# Designing an antibody Fv against a Sulfobacillus cytotoxin

The target is a cytotoxin from Sulfobacillus thermosulfidooxidans, possibly a single domain of it.

Target sequence: MLIVNDKPIIRSKRFDRMYQRLPAVAQAAIDRAIHLHFCRRIPTRAAPLQTHAGLWELRAGPWRVTFKPMPDGIILRACGPHDRTLARP

Starting Fv: VH: EVQLVQSGAEVKKPGESLKISCKGSGYRFAYYFLGWVRQMPGKGLEWMGIIYPLLSDIRYSPSFQGQVTISADKSISTAYLQWSSLKASDTAMYYCARSKWPFFGFEFWGQGTLVTVSS VL: DIVMTQSPDSLAVSLGERATINCKSSQSNPANKGNLYRTAWYQQKPGQPPKLLIYWLEDRASGVPDRFSGSGSGTDFTLTISSLQAEDVAVYYCQQFFGQGGTFGQGTKVEIK

The predicted pose of the binder on its target:
């Protein structure tokens, strides 16, 4: 049985804690950005972080998600307001 | 091929305990949400709760909080739904279902486990 | 607690005609406004598990015919079957997610008139 193109979107514990503390409007924006980028494959919302090799940012309006692409999945690392999220990606 | 295979039908008496299972295959079990849904005879669907096995993050519907226990064993790709003391009103079909993310809906469902609780 | 109310409870539609099912969420705080996009629709035929039709308000699941569409605004959202087929006879459920959980509507039975 071949499993192809069903790559998981993995929630780190750090991402989960940060996400759960966000207001509902931020959670909704982040959910939408994750859906559009990873599920609908609209690639213009993400960019590599110049300060951290192998890490990426995903834009969700005023909010950010940081993630690390892996050969067999995507690890979500942090989320929240732009400055706080990108200070520790 | 993603599959969710549930344990077989159960006939029990009130007051007995029960643990039913849902085994996932064809995907990396720990990385996907797994939910439990009740359907009483002739009635609609009721969301019972959800687990993210990687983190053992469990959320219950208020109606089921304290009434059932949801758990998982990642090493054997299996989720569980458990009662400590069954009631006649627990008679229902129970489904497990998988979601990549809660807002993506439940895209894969198990075949259901019929639980009958009668004297 | 959020309650999802579907209307009608049952619906009879002639073959080839439009079927429309409505779902309304109760709202008690601003967080519910963000839940509009966290909605899904399921089809369930007798003796079968539910099948996902629509998620994220309007996205069709894999293999779902384009006669099924979802829409909505505010607390109201709708499943439309543009041209009812015989195989569409089923019970339909809406679901809205909030946080990590979700609530189903009570179901709408669709029959051929």

The site spans an early loop and strand, including Asp6, Pro8, Ile9 and Arg11, and a helical surface bearing Asp16, Asp31, Ile34, His35, Cys39 and Arg40. Binder residues are marked VH or VL and numbered sequentially along each chain, while unmarked residues belong to the target.

All structures and binding effects are computational estimates, untested by experiment. Each trial is compared with the parent, the best design up to that point.

## Trial 1: VH Phe104→Ile + VL Tyr55→Trp

VH Phe104 in CDR-H3 packs against His35 and Cys39, and the framework residue VL Tyr55 against His35. The variant is expected to be a weaker binder. VL Trp55 keeps its contact, but VH Ile104 only grazes His35 and misses Cys39. Losing the phenyl ring's reach may be the cost, though the pairing leaves this uncertain.

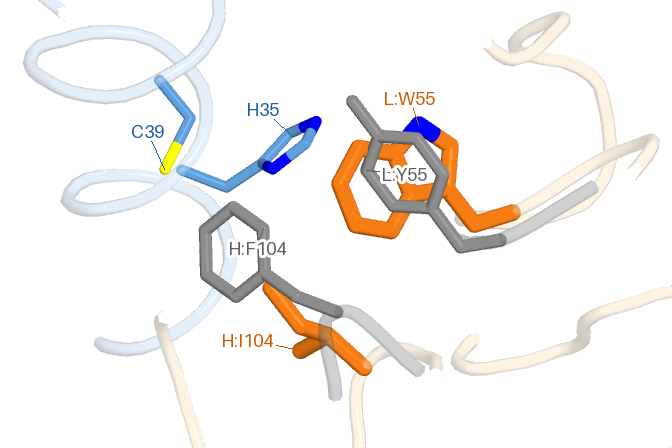
VH Phe104→Ile + VL Tyr55→Trp near His35 and Cys39, with old side chains gray, new ones orange and target residues blue. In every panel, a dashed line is a polar contact in that particular model; a bond that most other predictions lack is treated as absent in the text.

## Trial 2: VH Tyr52→Val

VH Tyr52 in CDR-H2 lies against Arg11 and hydrogen-bonds to its backbone. With valine, the Fv is expected to be a much weaker binder, and it has no reliable pose. A short aliphatic side chain probably cannot replace either interaction.

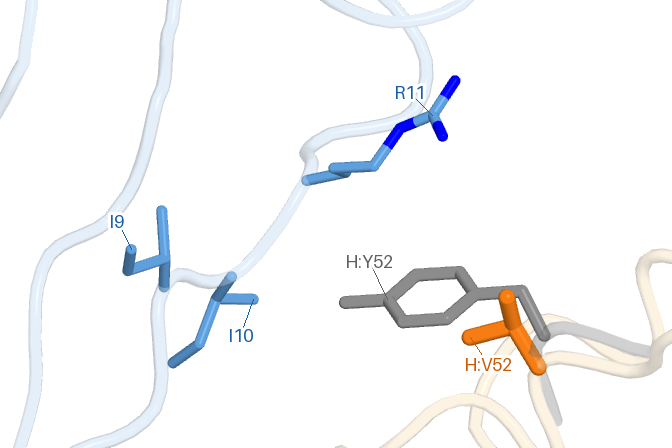
VH Tyr52→Val, overlaid on the parent's pose, beside Ile9, Ile10 and Arg11.

## Trial 3: VH Arg59→Ser + VL Trp56→Tyr

VH Arg59 in CDR-H2 hydrogen-bonds to Gln20, while VL Trp56 in CDR-L2 covers Asp31, Arg32 and His35. A much weaker binder is expected, and its placement is uncertain. Serine's shorter reach or tyrosine's smaller ring could each be responsible.

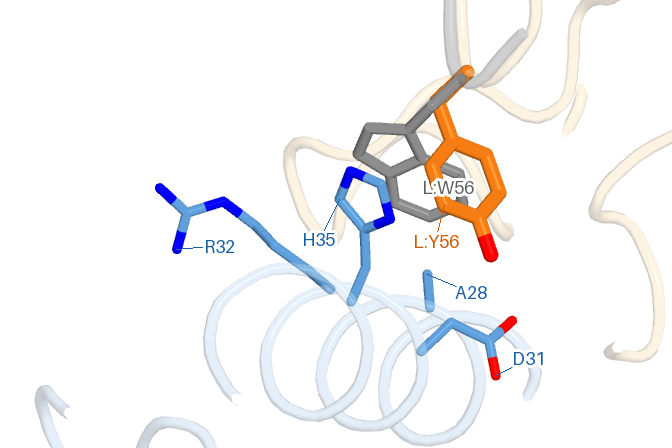
VL Trp56→Tyr near Ala28, Asp31, Arg32 and His35.

## Trial 4: VH Leu54→Tyr + VH Arg98→Tyr

VH Leu54 in CDR-H2 skims Ile10 and Arg11, and VH Arg98 in CDR-H3 forms a salt bridge with Asp6. Predicted binding is about unchanged, so the parent stays. VH Tyr54 packs on Ile10, while VH Tyr98 just brushes Val4. Asp6 loses the salt bridge and its side-chain hydrogen bond with VH Tyr32. Either the new packing compensates or those bonds contribute little.

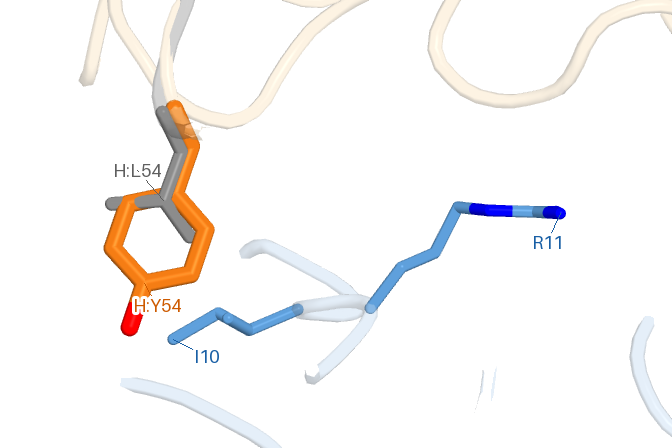
VH Leu54→Tyr beside Ile10 and Arg11.

## Trial 5: VH Tyr32→Leu

VH Tyr32 in CDR-H1 rests on Pro8 and hydrogen-bonds to both the backbone and side chain of Asp6. This variant is expected to be a weaker binder. Leucine makes no lasting contact, the pose shifts, and the VH Arg98 salt bridge disappears. Tyrosine's ring and hydroxyl likely help hold this target loop.

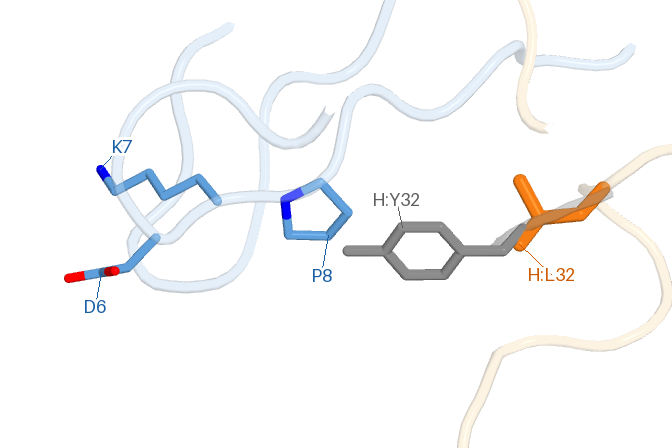
VH Tyr32→Leu beside Asp6, Lys7 and Pro8.

## Trial 6: VH Tyr31→Lys + VL Gly34→Pro

VH Tyr31 in CDR-H1 packs against Pro8 and Ile10, and VL Gly34 in CDR-L1 lightly touches Ala28. Together the substitutions are expected to give a weaker binder. In a shifted pose, VH Lys31 hydrogen-bonds to Arg11 and forms a salt bridge with Asp16, while VL Pro34 packs on Ala28. However, VH Tyr32 loses Asp6 and Pro8, which may outweigh those gains.

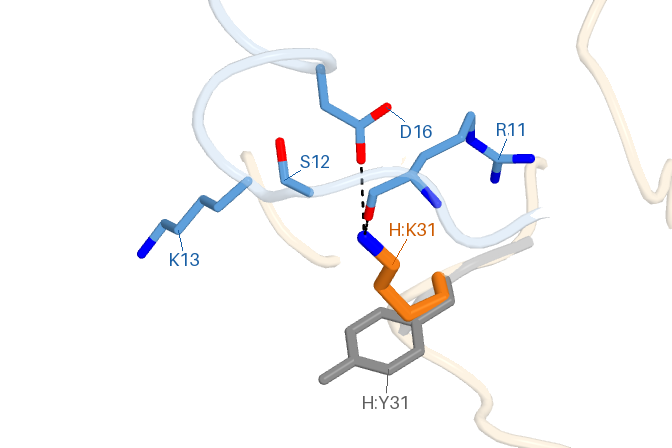
VH Tyr31→Lys near Arg11, Lys13 and Asp16, with the parent overlaid on the new pose.

## Trial 7: VH Tyr32→Ile + VL Trp56→Lys

VH Tyr32 holds Asp6 and Pro8, and VL Trp56 lies across Asp31, Arg32 and His35. The Fv is expected to be a far weaker binder, with no dependable pose. Both sides of the interface lose an aromatic ring, and lysine would bring positive charge near Arg32, but their separate costs are unknown.

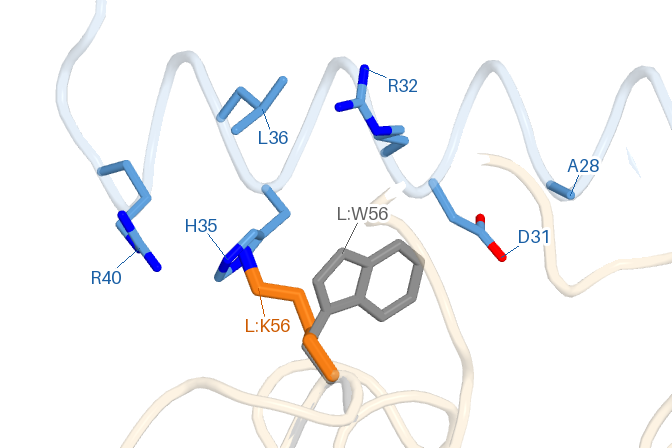
VL Trp56→Lys, overlaid on the parent's pose, near Asp31, Arg32, His35 and Arg40.

## Trial 8: VH Arg28→Leu + VH Trp101→Arg

VH Arg28 in CDR-H1 packs on Pro8 and holds Asp72 through a salt bridge and a backbone hydrogen bond. VH Trp101 in CDR-H3 nestles among Ile9, Arg11, Phe15, Ile34 and Leu76. The result is expected to be a much weaker binder, and no convincing pose emerges. Putting a charge in a mostly hydrophobic patch beside Arg11 is a plausible cause, as is losing the Asp72 pairing.

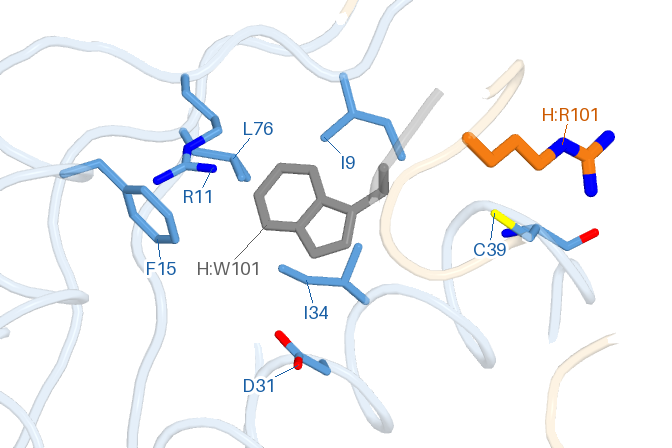
VH Trp101→Arg, overlaid on the parent's pose, among Ile9, Arg11, Phe15, Ile34 and Leu76.

## Trial 9: VH Tyr52→Phe

This substitution removes only the hydroxyl from VH Tyr52, which packs on Arg11 and bonds to its backbone. A far weaker binder is expected, without a settled pose. Since keeping the ring does not rescue what valine lost, the hydroxyl's hydrogen bond is probably key.

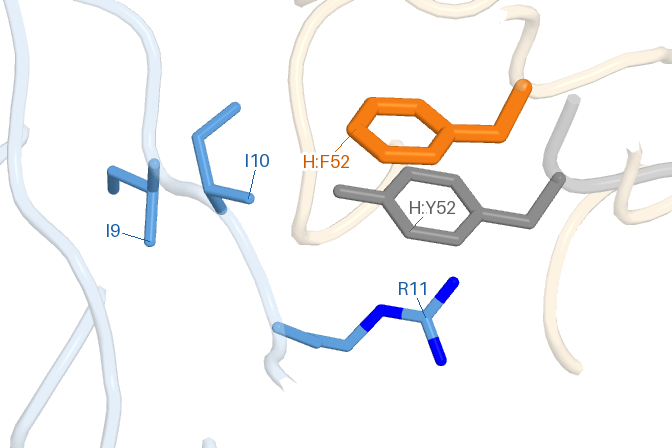
VH Tyr52→Phe beside Ile9, Ile10 and Arg11.

## Trial 10: VH Phe104→Tyr

Here a hydroxyl is added to VH Phe104, the ring against His35 and Cys39. The variant is expected to be a much weaker binder and cannot be placed reliably. The position may lack room or a hydrogen-bonding partner for the extra polar group.

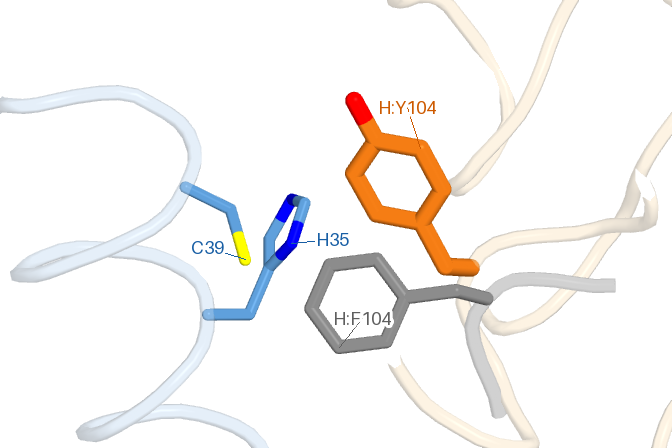
VH Phe104→Tyr beside His35 and Cys39.

## Trial 11: VH Phe104→Met + VL Gly34→Tyr

VH Phe104 contacts His35 and Cys39, while VL Gly34 sits at the edge of Ala28. This pair is expected to make a far weaker binder, with an unresolved pose. Flexible methionine may pack less well than a flat ring, or tyrosine may distort a loop that relies on glycine.

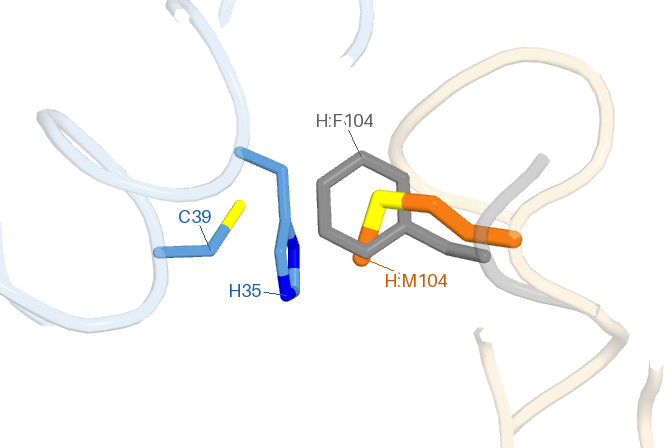
VH Phe104→Met beside His35 and Cys39.

## Trial 12: VH Leu55→Tyr

VH Leu55 in CDR-H2 packs against Lys13 and Asp16. The tyrosine variant is expected to be a stronger binder and becomes the parent. Its ring lies on Ser12 and Lys13, and VL Asp59 gains packing on Arg40, although VH Tyr32 loses its bond to the Asp6 side chain. A broad ring with a polar tip probably suits this polar surface better than leucine.

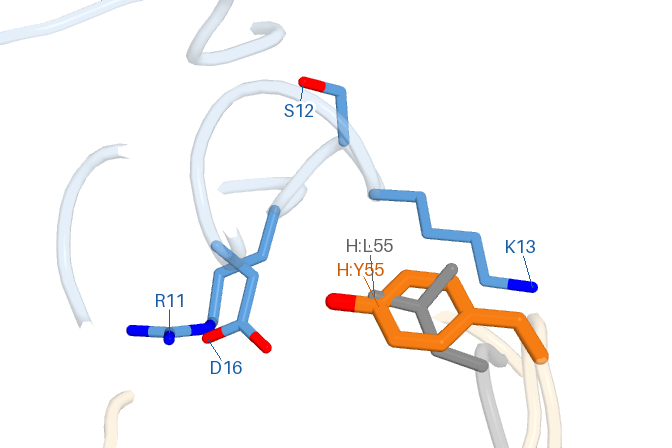
VH Leu55→Tyr near Arg11, Ser12, Lys13 and Asp16.

## Trial 13: VL Leu36→Val

VL Leu36 in CDR-L1 has no persistent target contact. The variant is expected to bind about as well as the parent and is not kept. Valine also stays clear of the target, which likely explains the indifference.

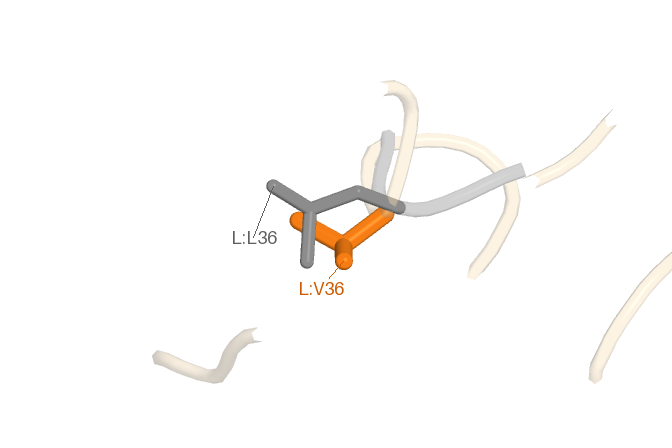
VL Leu36→Val, with no target residue close enough to show.

## Trial 14: VH Tyr55→Asn + VH Trp101→Phe

VH Tyr55 covers Ser12 and Lys13, and VH Trp101 contacts Ile9, Arg11, Phe15 and Ile34. A much weaker binder is expected. VH Asn55 merely brushes Asp16, while VH Phe101 packs on Arg11, Phe15 and Leu76. VL Arg38 also loses a hydrogen bond to Tyr19. Giving up the tyrosine's packing is a likely cost, but the smaller CDR-H3 ring could contribute.

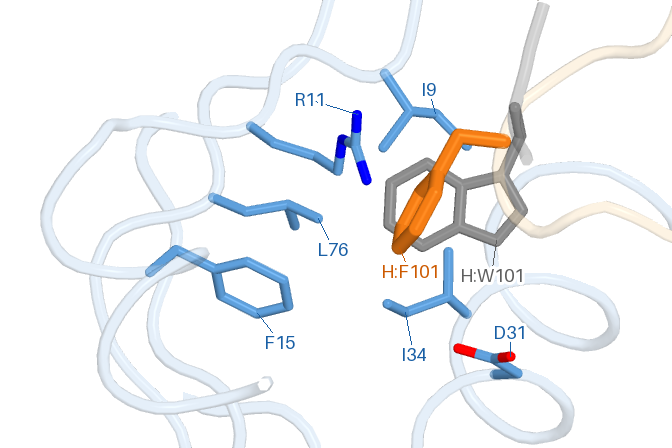
VH Trp101→Phe among Ile9, Arg11, Phe15, Ile34 and Leu76.

## Trial 15: VL Asp59→Ala + VL Arg60→Tyr

In CDR-L2, VL Asp59 hydrogen-bonds to His35 and forms a salt bridge with Arg40, whereas VL Arg60 makes no regular contact. The Fv is expected to be a weaker binder. VL Ala59 hardly reaches His35, and VL Tyr60 stays off the target. Losing the carboxylate is the likelier cause, despite new hydrogen bonds from VH Trp101 to Asp31 and VL Tyr55 to His35.

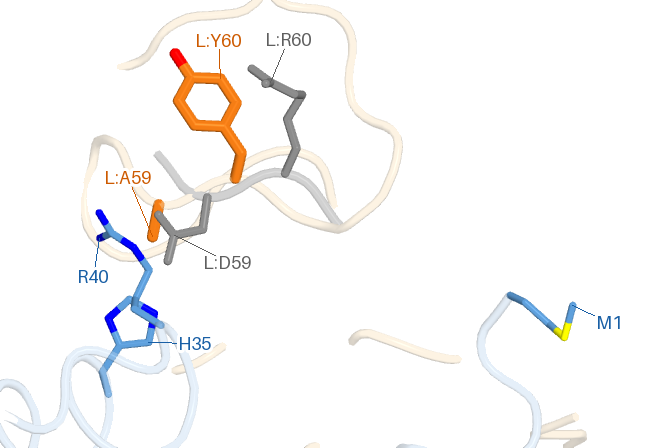
VL Asp59→Ala + VL Arg60→Tyr near Met1, His35 and Arg40.

## Trial 16: VH Arg98→Lys + VL Arg38→Ala

VH Arg98 has no stable target contact in this parent. VL Arg38 in CDR-L1 hydrogen-bonds to Tyr19 and forms a salt bridge with Asp31. These substitutions are expected to yield a weaker binder. Neither new residue engages the target, so the lost VL Arg38 interactions are the more probable explanation.

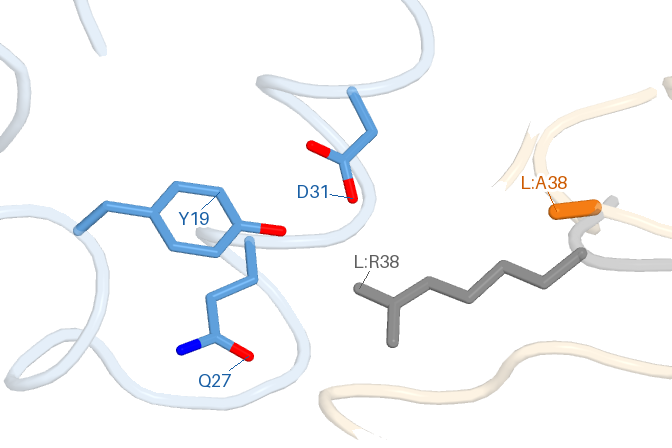
VL Arg38→Ala near Tyr19, Gln27 and Asp31.

## Trial 17: VH Trp101→Phe + VL Tyr55→Trp

VH Trp101 sits against Ile9, Arg11, Phe15 and Ile34, and VL Tyr55 against His35. The combination is expected to be a stronger binder and becomes the parent. VH Phe101 now packs on Asp31, Ile34 and His35, VL Trp55 keeps His35, and CDR-L1 gains contacts with Ala28 and Arg32.

Exchanging ring sizes may seat the Fv better on the helix, but neither substitution is tested alone. Both appear earlier in variants predicted to be weaker, suggesting that their partners, VH Ile104 and VH Asn55, drove those losses.

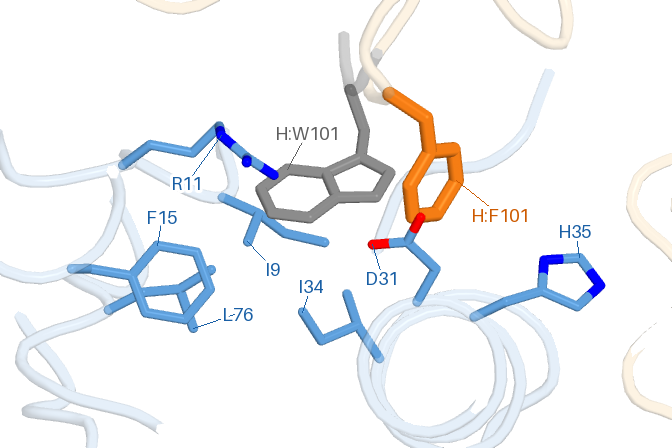
VH Trp101→Phe near Ile9, Arg11, Asp31, Ile34 and His35.

## Trial 18: VH Phe33→Gln + VH Leu54→His

VH Phe33 in CDR-H1 packs on Arg11, and VH Leu54 skims Ile10 and Arg11. A stronger binder is expected, and both substitutions are kept. VH Gln33 hydrogen-bonds to Arg11, while VH His54 remains peripheral. The pose shifts, VH Lys100 gains bonds to the Asn5 and Lys7 backbone, and VH Phe101 leaves Asp31 and His35. An amide acceptor plausibly suits Arg11, though the credit belongs to the pair.

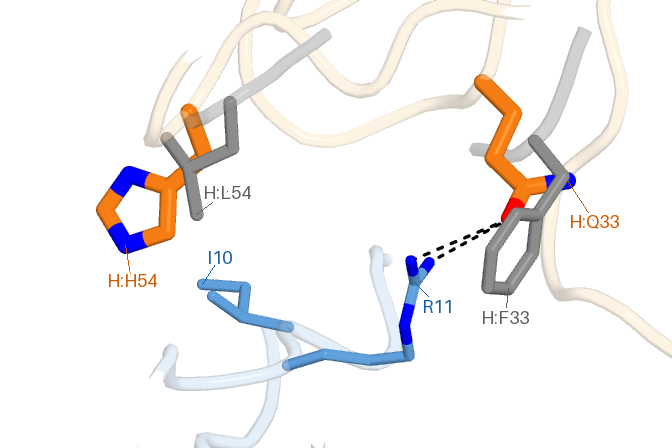
VH Phe33→Gln + VH Leu54→His beside Ile10 and Arg11.

## The resulting design

The best design comes from trial 18 and carries VH Phe33→Gln + VH Leu54→His + VH Leu55→Tyr + VH Trp101→Phe + VL Tyr55→Trp. It is expected to be a much stronger binder than the starting Fv, and its interface is modeled with confidence.

Final Fv: VH: EVQLVQSGAEVKKPGESLKISCKGSGYRFAYYQLGWVRQMPGKGLEWMGIIYPHYSDIRYSPSFQGQVTISADKSISTAYLQWSSLKASDTAMYYCARSKFPFFGFEFWGQGTLVTVSS VL: DIVMTQSPDSLAVSLGERATINCKSSQSNPANKGNLYRTAWYQQKPGQPPKLLIWWLEDRASGVPDRFSGSGSGTDFTLTISSLQAEDVAVYYCQQFFGQGGTFGQGTKVEIK

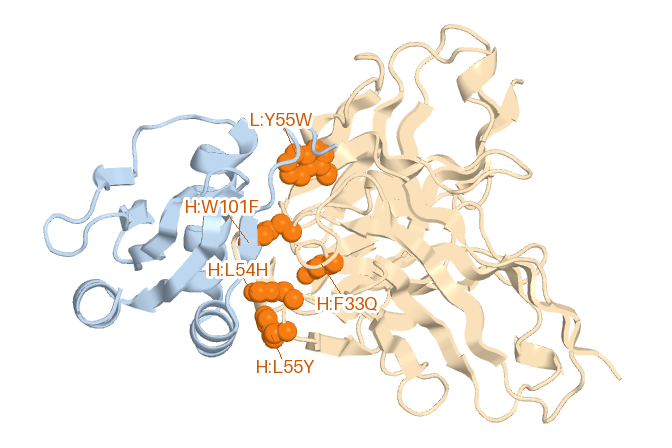
The final complex, with the target pale blue, the binder pale orange and side chains that differ from the start as orange spheres.

## What this target wants

Along the early loop and strand, the predictions favor tyrosines that combine packing with hydrogen bonding. The clearest cases are VH Tyr52 at Arg11, VH Tyr32 at Asp6 and Pro8, and VH Tyr55, which in the final model covers Ser12 and Lys13 and bonds to Asp16. VH Tyr31 on Pro8 and Ile10 and VH Gln33 at Arg11 also fit, on evidence from paired substitutions.

The hydrophobic patch of Ile9, Ile34 and Leu76 favors an aromatic ring at VH 101, with phenylalanine preferred when accompanied by VL Trp55. Around His35 and Cys39, the models favor VH Phe104 and tryptophans at VL 55 and 56. Complementary charges appear worth keeping, chiefly VL Arg38 with Asp31 and VL Asp59 with Arg40, and less certainly VH Arg28 with Asp72. VH 54, VH 98 and VL 36 look more tolerant.

The predictions argue against removing the hydroxyl at VH 52, adding one at VH 104, placing a charge at VH 101, or trading contact rings for aliphatic side chains. They also disfavor new contacts that come at the price of VH Tyr32's hold on the Asp6 loop.